The starting design was a nanobody (VHH) that sat against the strands and adjoining loops of a DUF1934 domain-containing protein from Cohnella.

Target sequence: MQEQQGNSSKASVRIMLDSTADGEKLSRTMNGEWYYRNNGIYVKYTEVDEGNSVRTLVSWKDGALKVTRRGDAESEQTFALGSRLPGYYSNGQVRLNLDTETTLLRVVADTLPGMDEASDPQPALPLLLEWHYTLWSAEEPAGTFIVRLYAERCEDEAASEAETNQGGTQS

Starting nanobody: QVQLQESGGGLVQAGGSLRLSCAASGSTFGTLFMTWYRQAPGKQREWVATMALSGKLTYASSVEGRFTLSRDNAKNTVYLQMNSLKPEDTAVYYCNLEPPFGQYWGQGTQVTVSS

A model of the two together, with the target as the first chain:
């Protein structure tokens, strides 16, 4: 039936990404896009740092969270609670095969009705994704990580700036 | 937050040697790659060498046999030994540290090789 079509959504989002690697914290904020499609939640964003650019897609579907990175760094990681799954990282010159063992995986989102009235409710914004994992190089642990991704709807910058009377173009 | 500080750059005559250091503040556990890049004025940044978590060392063909990576775990420092330097090695050298999320960059150290 047509439930998948009624469940397609997208929005511009402000993303706050907090990660902890063996106690060392890193926090970043960026703008990105949120999608809901085919019962999956997708968040994508680009990080630019010192001329490097990395595009990231984070997805939640079928009980698994997947993180895919492309550009000046490349990786694919899959996280499923209680599972140790294969993945890799590459800087374009060297590839590492590393497993992720997921010890916590949590998704919190508001729920909205689907686009037609027969559709199941679909997840909405704001969105919190949280996962904890151990990274394995063969049989040796290579670190313990906590990641939180918070995404909230943000207004178009042009619309917001027009409201604030920027640049002499406001009527 | 991890911060990187490069040192050891300077002016040297062709055929000489320099050792660059990249010292990290804070914990670097979970670091997957430590990489040296360089950038000459008006040119794109160039990959020089990578030390991977596995211990694998890789080098750009332009420096292989002349440059050597090493580390001192007690000092949380990675080194780039540069031998047989050529004027073409003149550049700002940057240290990069890549954990699973994000990247860290130093501010660079100038290496100038005079003919």
């Amino acid at each position: 039936m047509q439930e998948q079509q009624g469940n397609s959504s997208k929005a511009s989002v402000r993303i706050m990404l907090d990660s902890t690697a063996d106690g060392e914290k890193l926090s970043r904020t960026m703008n990105g896009e949120w999608y809901y499609r085919n019962n999956g939640i997708y968040v994508k964003y680009t990080e630019v740092d010192e001329g490097n650019s990395v595009r990231t897609l984070v997805s939640w579907k079928d009980g698994a969270l997947k993180v895919t990175r492309r550009g000046d760094a490349e990786s694919e990681q899959t996280f499923a609670l209680g599972s140790r799954l294969p993945g890799y990282y590459s800087n374009g010159q060297v590839r590492l095969n590393l497993d992720t063992e997921t010890t916590l995986l949590r998704v919190v989102a508001d729920t909205l009705p689907g686009m037609d009235e027969a559709s199941d409710p679909q997840p909405a914004l704001p969105l919190l994704l949280e996962w904890h994992y151990t990274l394995w190089s063969a049989e040796e642990p290579a670190g313990t990580f906590i990641v939180r991704l918070y995404a909230e709807r943000c207004e178009d910058e042009a619309a917001s700036e027009a409201e604030t009377n920027q640049g002499g173009t406001q009527s | 937050q991890v911060q990187l500080q490069e040192s050891g750059g300077g002016l040297v005559q062709a055929g000489g040697s320099l050792r660059l250091s990249c010292a990290a503040s804070g914990s670097t556990f979970g670091t997957l790659f430590m990489t040296w890049y360089r950038q000459a004025p008006g040119k794109q940044r160039e990959w020089v060498a990578t030390m991977a978590l596995s211990g694998k060392l890789t080098y750009a063909s332009s420096v292989e046999g002349r440059f050597t990576l090493s580390r001192d775990n007690a000092k949380n420092t990675v080194y780039l030994q540069m031998n047989s330097l050529k004027p073409e090695d003149t550049a700002v050298y940057y240290c990069n540290l890549e954990p699973p999320f994000g990247q860290y960059w130093g501010q660079g150290t100038q290496v100038t090789v005079s003919s």

Residues are numbered sequentially along each chain, without an antibody scheme. All structures and outcomes here were model predictions, and experiments might show something different.

The binder's Phe33, in CDR1, lay on a target patch formed by Tyr89, Ser90, Asn91, Val94 and Leu96, with CDR2 alongside. From CDR3, Pro100, Phe101 and Tyr104 reached onto the target's strands. The framework also took part, with Arg45 hydrogen-bonding to target Glu50 and Asn52.

Round 1 combined S54F and Y104L. In CDR2, Ser54 had grazed target Leu96, while CDR3's Tyr104 had rested on target Leu26. Against the target, this form was predicted to perform better than the start, and it became the running best. Phe54 reached target Ser137 and Glu140, and Leu104 kept the Leu26 contact. The binder's Gln1 moved its hydrogen bond from target Glu24 to the backbone of target Ser27. Either added packing or a better-fitting leucine could have helped.

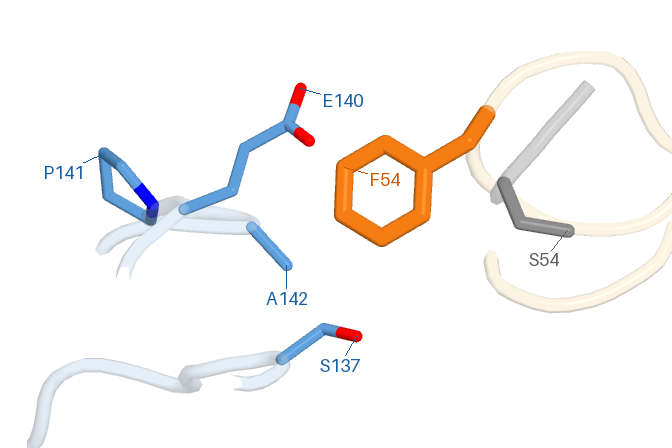
S54F near target Ser137 and Glu140, with the old binder laid onto the new pose, the old side chain gray, the new one orange and target residues blue. Each close-up shows one of several predicted models, with close polar atoms joined by dashes; the text counts only contacts that most of the models share.

Round 2 brought F54G, T58Y and F101D. In CDR2, Phe54 had touched target Ser137 and Glu140, and Thr58 target Val94; Phe101 had lain against target Val67, Trp131 and Val147. Owing to these replacements, the modelled complex strengthened, and all three were carried forward. Gly54 made no lasting contact, and Tyr58 stayed on Val94. Asp101 hydrogen-bonded to target Ser19 and made backbone hydrogen bonds with target Arg28 and Arg69. A small acidic group plausibly suited these polar, basic neighbours, although its share was not isolated.

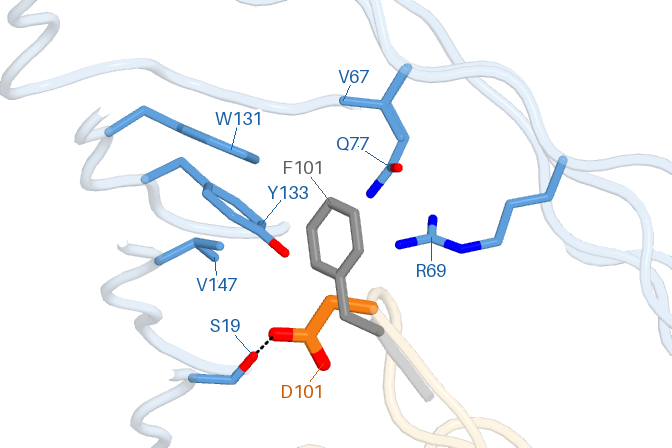
F101D among target Ser19, Val67, Arg69, Trp131 and Val147.

Round 3 tried F33M, A52D and P100I. Phe33 had covered the target's Tyr89 patch, CDR2's Ala52 had skimmed its edge, and Pro100 had met target Tyr89, Phe145 and Arg69. Checked in silico, the trio looked like a large downgrade. Met33 lost target Ser90, Asp52 pressed on target Leu96, and Ile100 touched target Tyr133 and Phe145 without the backbone hydrogen bond to Arg69. Losing either ring, or placing a charge against leucine, may have been costly.

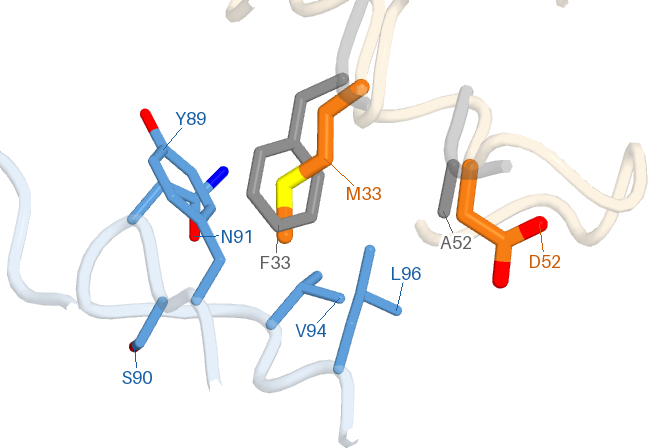
F33M and A52D beside target Tyr89, Val94 and Leu96.

Round 4 changed CDR3 with P100L, D101L and G102D. Pro100 had rested on target Tyr89 and Phe145, Asp101 had bonded to target Ser19, Arg28 and Arg69, and Gly102 had brushed both arginines. The model expected binding to fall sharply. The leucines found hydrophobic contacts, but the hydrogen bonds at both positions vanished. Asp102 formed a salt bridge with target Arg28 while sitting near target Glu47, so repulsion may have compounded the loss.

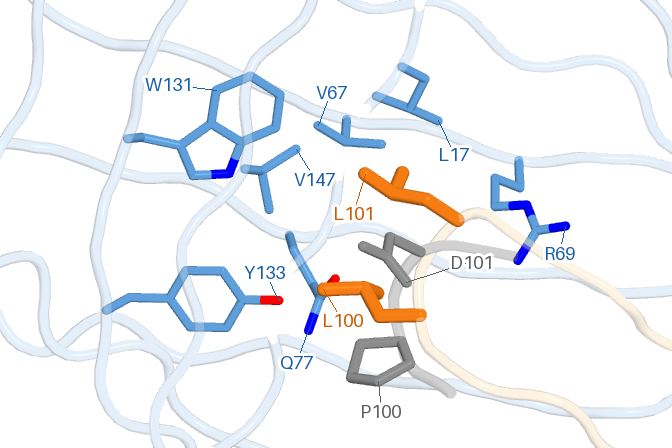
D101L and P100L with target Arg69, Tyr133 and Val147.

Round 5 paired Y58V with D101F. Tyr58 had lain on target Val94, and Asp101 had held its hydrogen bonds to the target's strands. This form was predicted to perform worse than the running best. Val58 still touched Val94, and Phe101 returned to target Val67 and Val147. Hydrophobic packing there seemed a poor exchange for polar bonds, though the smaller residue at 58 could also have mattered.

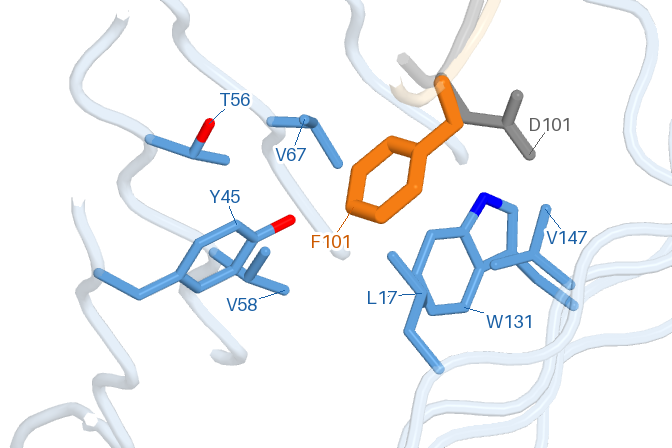
D101F near target Val67, Trp131 and Val147.

Round 6 made a single replacement in CDR3, P99L, where the proline had lacked any stable target contact. Owing to P99L, the computed complex strengthened, giving a new running best. Leu99 only grazed target Leu26 and Tyr89. However, the binder's Pro100 gained a backbone hydrogen bond to Tyr89, and its Asp101 settled against target Ser19 and Val147, now hydrogen-bonding to target Tyr133. The benefit was probably indirect: removing proline's backbone constraint may have let its neighbours seat better.

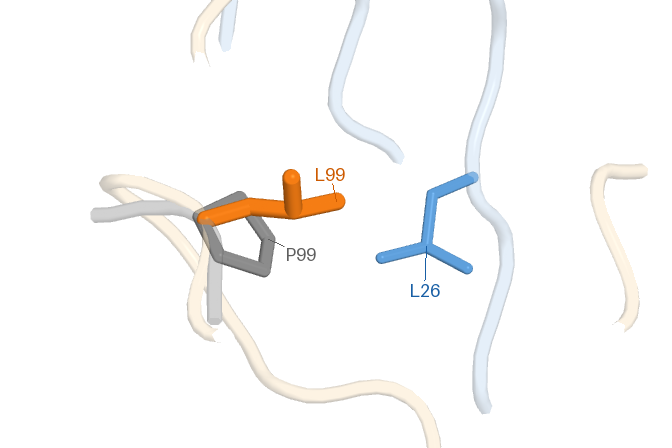
P99L beside target Leu26.

Round 7 tested G26P and D101G. Gly26, in CDR1, had skimmed target Glu24, and Asp101 had engaged target Ser19, Arg28, Tyr133 and Val147. In silico, the pair looked like a downgrade. Pro26 leaned on Glu24, but Gly101 kept only the backbone bond to Arg28, and the binder's Pro100 lost its bond to target Tyr89. Glycine may have both removed useful contacts and loosened the loop.

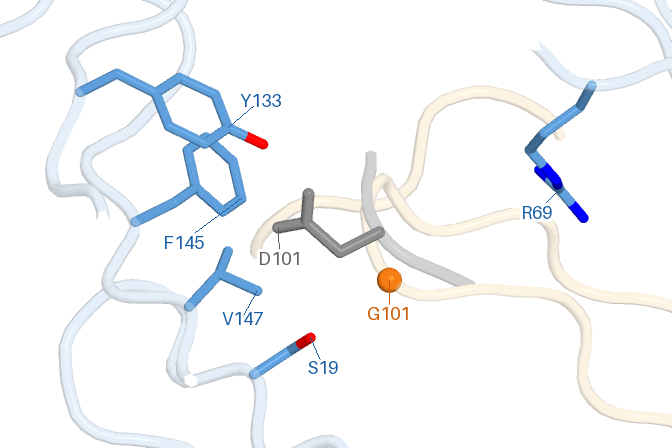
D101G with target Ser19, Tyr133 and Val147.

Round 8 introduced F33L, D101W and L104Y. Phe33 had covered the target's Tyr89 patch, Asp101 had sat against target Ser19 and Val147, and Leu104 against target Leu26. The model expected binding to fall. Trp101 spread widely, reaching target Leu17, Val67 and Trp131, but Leu33 lost target Ser90 and Val94, and Tyr104 hardly met Leu26. The binder's Gln1 also let go. Whatever tryptophan added apparently did not offset these losses.

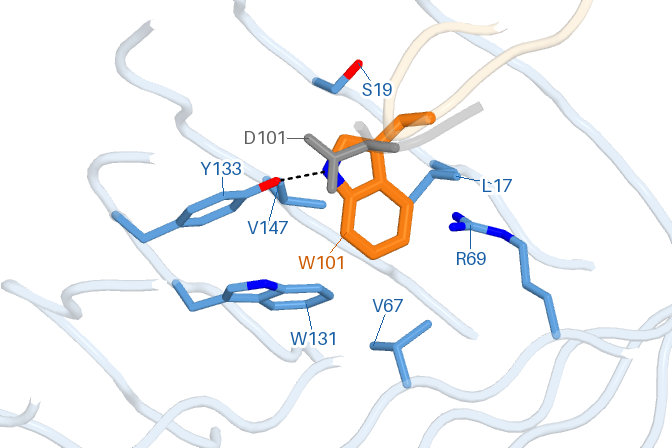
D101W among target Leu17, Val67, Trp131 and Tyr133.

Round 9 joined P100Y to G102D. Pro100 had lain against target Leu135 and Phe145, and Gly102 had lightly touched target Arg28 and Arg69. Against the target, this form was predicted to perform far worse than the running best. Tyr100 kept proline's contacts and added a hydrogen bond to the backbone of target Ala142, while Asp102 formed a salt bridge with Arg28. The binder's Gln1 lost its hold, but the contacts did not readily explain so large a drop.

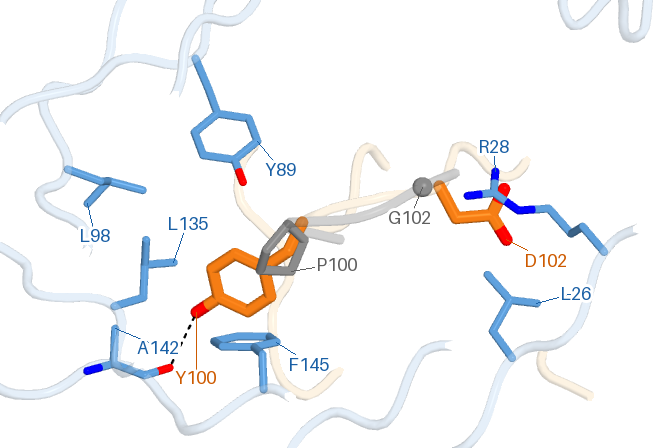
P100Y and G102D with target Arg28, Tyr89, Ala142 and Phe145.

Round 10 examined F33V alone. Phe33 had spanned target Tyr89, Ser90, Asn91, Val94 and Leu96. With this one replacement, the modelled complex weakened greatly. Val33 reached only Tyr89, and its CDR1 neighbours lost contacts with target Asp22, Glu24 and Tyr89. Valine is hydrophobic but short, which suggested that the ring's breadth was needed to cover the patch and hold CDR1 in place.

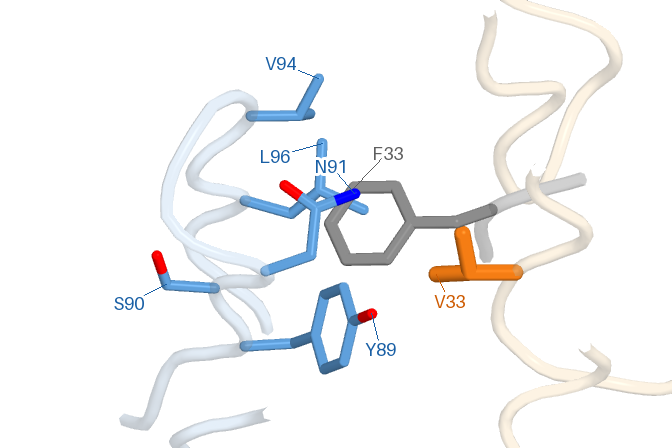
F33V facing target Tyr89, Asn91, Val94 and Leu96.

Round 11 made the replacement L104S, where leucine had rested on target Leu26. Checked computationally, it looked like a downgrade. Ser104 found no steady partner, and the binder's Gln1, Leu32 and Asp101 each lost some packing. A small polar side chain presumably could not replace the hydrophobic contact between two leucines.

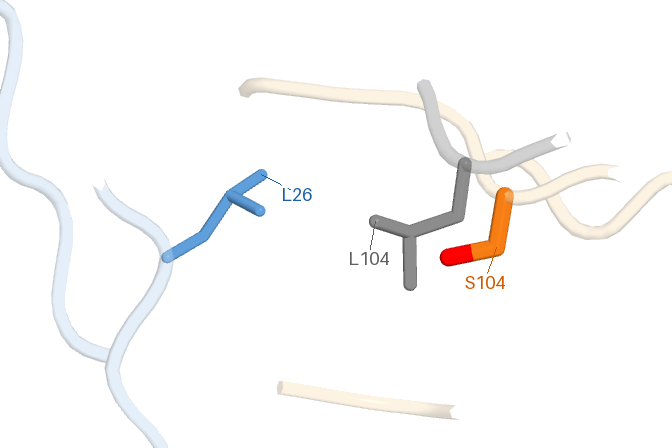
L104S beside target Leu26.

Round 12 tried G102S, at a glycine that had only brushed target Arg28 and Arg69. The model expected binding to hold, and the running best stayed unchanged. Ser102 made similarly faint contact with those arginines and target Leu26, while a little packing was lost elsewhere. There seemed to be room for a small side chain, but little for it to gain.

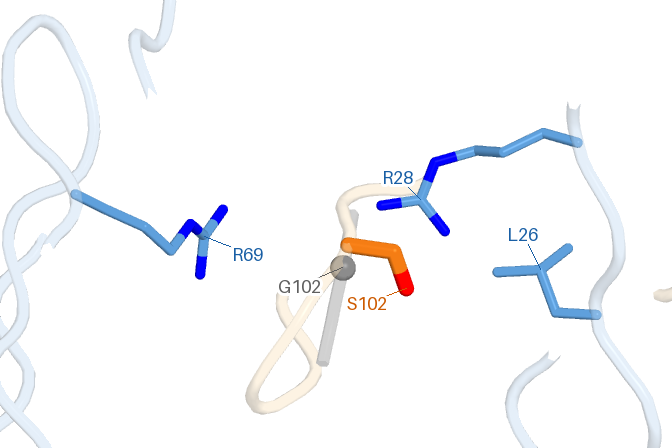
G102S near target Leu26, Arg28 and Arg69.

Round 13 combined G102L and Q103S in CDR3. Gly102 had skimmed the same target arginines, and Gln103 had grazed target Asn52, Val54 and Ala73. This form was predicted to perform on a par with the running best and was not kept. Leu102 lay against target Leu26 and Arg28, and Ser103 remained peripheral. The binder's Phe29 gained packing as its Asp101 lost some, so the changes may have cancelled.

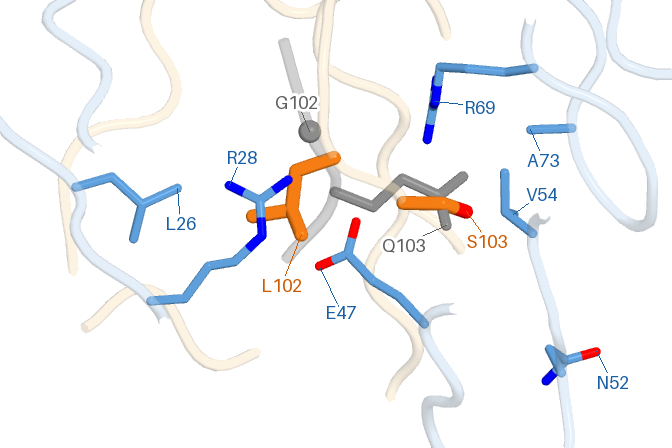
G102L and Q103S with target Leu26, Arg28, Val54 and Ala73.

Round 14 paired G26S with L104P. Gly26 had been in slight contact with target Glu24, and Leu104 had leaned on target Leu26. Owing to the pair, the predicted complex weakened severely. The pose shifted, Ser26 had no stable contact, and Pro104 left Leu26 to graze target Asp49. Proline restricts the backbone and lacks an amide hydrogen, so it may have distorted the end of CDR3, though G26S could have contributed.

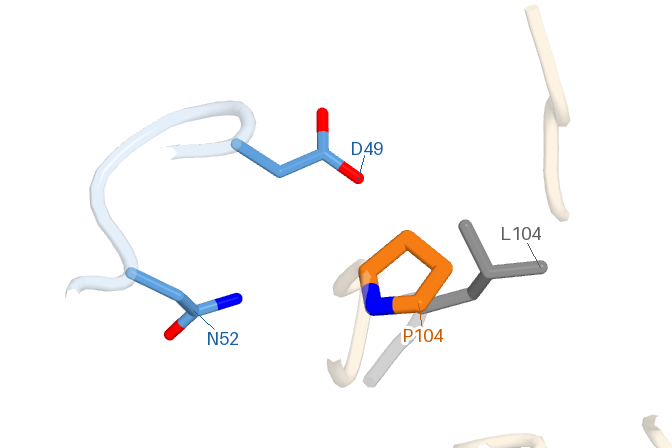
L104P near target Asp49 and Asn52, with the old binder laid onto the new pose.

Round 15 brought F33Y and E98L. Phe33 had covered the target's Tyr89 patch, which CDR3's Glu98 had only skirted. In silico, this looked like a downgrade. Tyr33 kept the packing and added hydrogen bonds to the target backbone, and the binder's new Leu98 met target Tyr89. Elsewhere, Asp101 lost target Val147 and Leu104 lost target Leu26. Burying a hydroxyl may have cost more than its bonds repaid, or E98L may have unsettled CDR3.

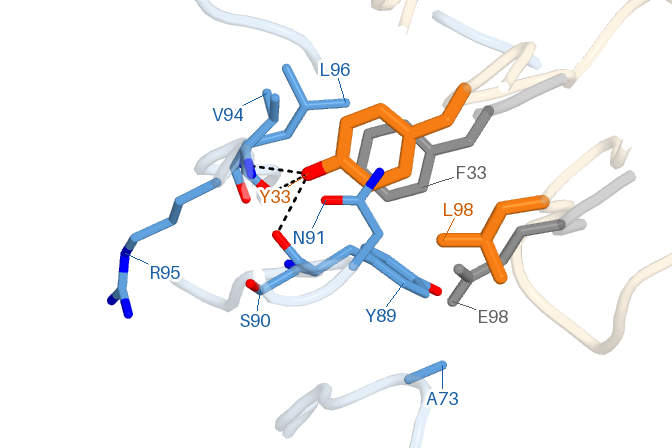
F33Y and E98L beside target Tyr89, Asn91, Val94 and Leu96.

Round 16 tested T50L, L53I and D101W. In CDR2, Thr50 had hydrogen-bonded to target Asn91 and Leu53 had touched target Leu98; Asp101 had bonded to target Arg28 and Tyr133. The model expected binding to fall steeply. In a shifted pose, Leu50 scarcely reached Asn91, Ile53 moved to target Leu135 and Ala142, and Trp101 lay on target Leu17, Ser19 and Arg28. Losing threonine's hydroxyl while adding bulk at 101 plausibly displaced the binder.

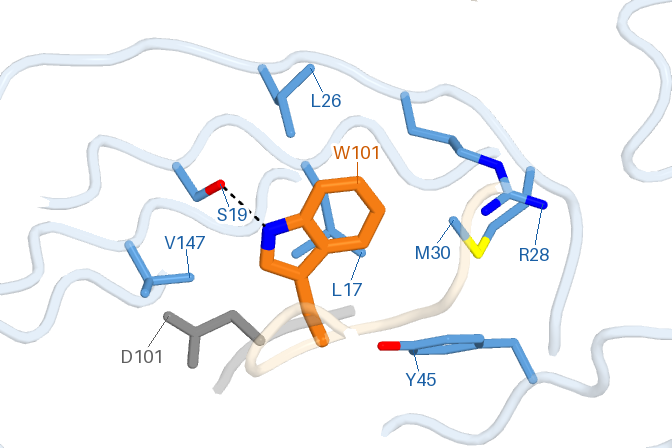
D101W with target Leu17, Ser19, Arg28 and Tyr45.

Round 17 altered CDR1 through G26R, S27N and F29Y. The binder's Gly26 had brushed target Glu24, its Ser27 had rested on that residue, and its Phe29 on target Asp22. The variant performed on a par with the running best in the prediction and was not adopted. Arg26 formed a salt bridge with Glu24, Asn27 drew back, and Tyr29 kept Asp22 while adding target Gly143. Competition from water may have left the salt bridge worth little.

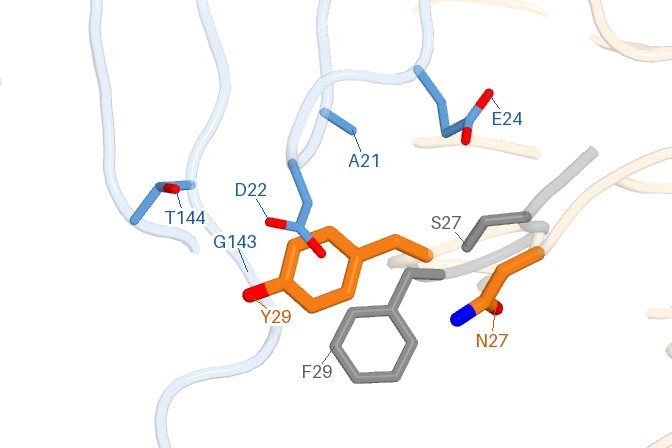
F29Y and S27N near target Asp22, Glu24 and Gly143.

Round 18 introduced G26Y, G30D and F33W, all in CDR1. Gly26 had grazed target Glu24, Gly30 had skimmed target Ala142 and Phe145, and Phe33 had covered the target's Tyr89 patch. With these replacements, the computed complex weakened drastically. The model could not place the binder reliably, so no new contacts could be read. Crowding from three larger side chains was one possible cause.

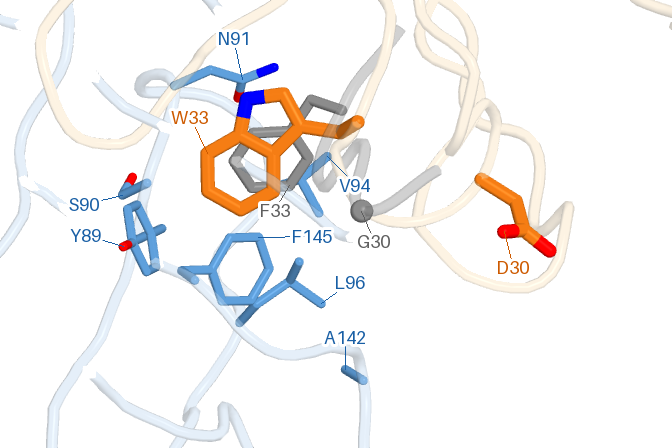
F33W and G30D with target Tyr89, Val94, Ala142 and Phe145, the variant laid onto the earlier design's pose.

The best design overall emerged from round 6 and differed from the start by S54G, T58Y, P99L, F101D and Y104L. It was predicted to bind far better than the starting nanobody, with a confidently modelled interface.

Final sequence: QVQLQESGGGLVQAGGSLRLSCAASGSTFGTLFMTWYRQAPGKQREWVATMALGGKLYYASSVEGRFTLSRDNAKNTVYLQMNSLKPEDTAVYYCNLELPDGQLWGQGTQVTVSS

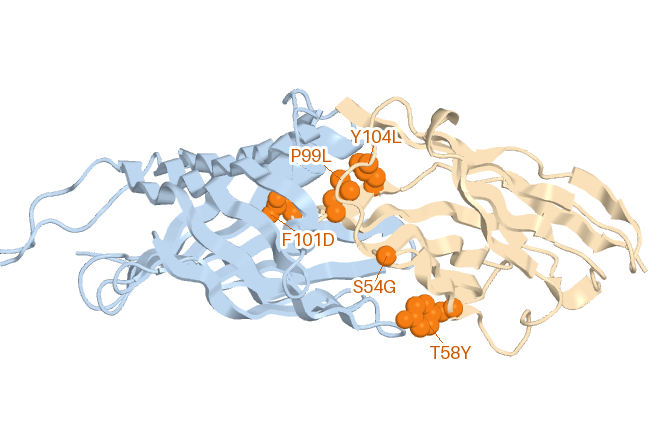
The whole final complex, with the target pale blue, the binder pale orange and side chains that differ from the start as orange spheres.

The predictions favored a binder that held two areas of this target. On the target's Tyr89 patch they favored phenylalanine at binder position 33, supported by Thr35 and Thr50 hydrogen-bonding to target Asn91, and by Tyr58 on target Val94. On the strands they favored a CDR3 with leucine at 99, proline at 100 against target Leu135 and Phe145, a small, hydrogen-bonding aspartate at 101 near target Ser19 and Tyr133, and a hydrophobic leucine at 104 on target Leu26. Binder positions 26, 27, 29, 102 and 103 accepted some replacements without predicted gain.

The clearest things to avoid in the binder, each tested alone, were valine at 33, proline at 99 and serine at 104. The predictions also went against every other variant that replaced Phe33, Pro100 or Asp101, or put aspartate at 102 or proline at 104, although those changes always came with others. They favored keeping both areas seated over adding bulk, hydrogen bonds or salt bridges at their expense.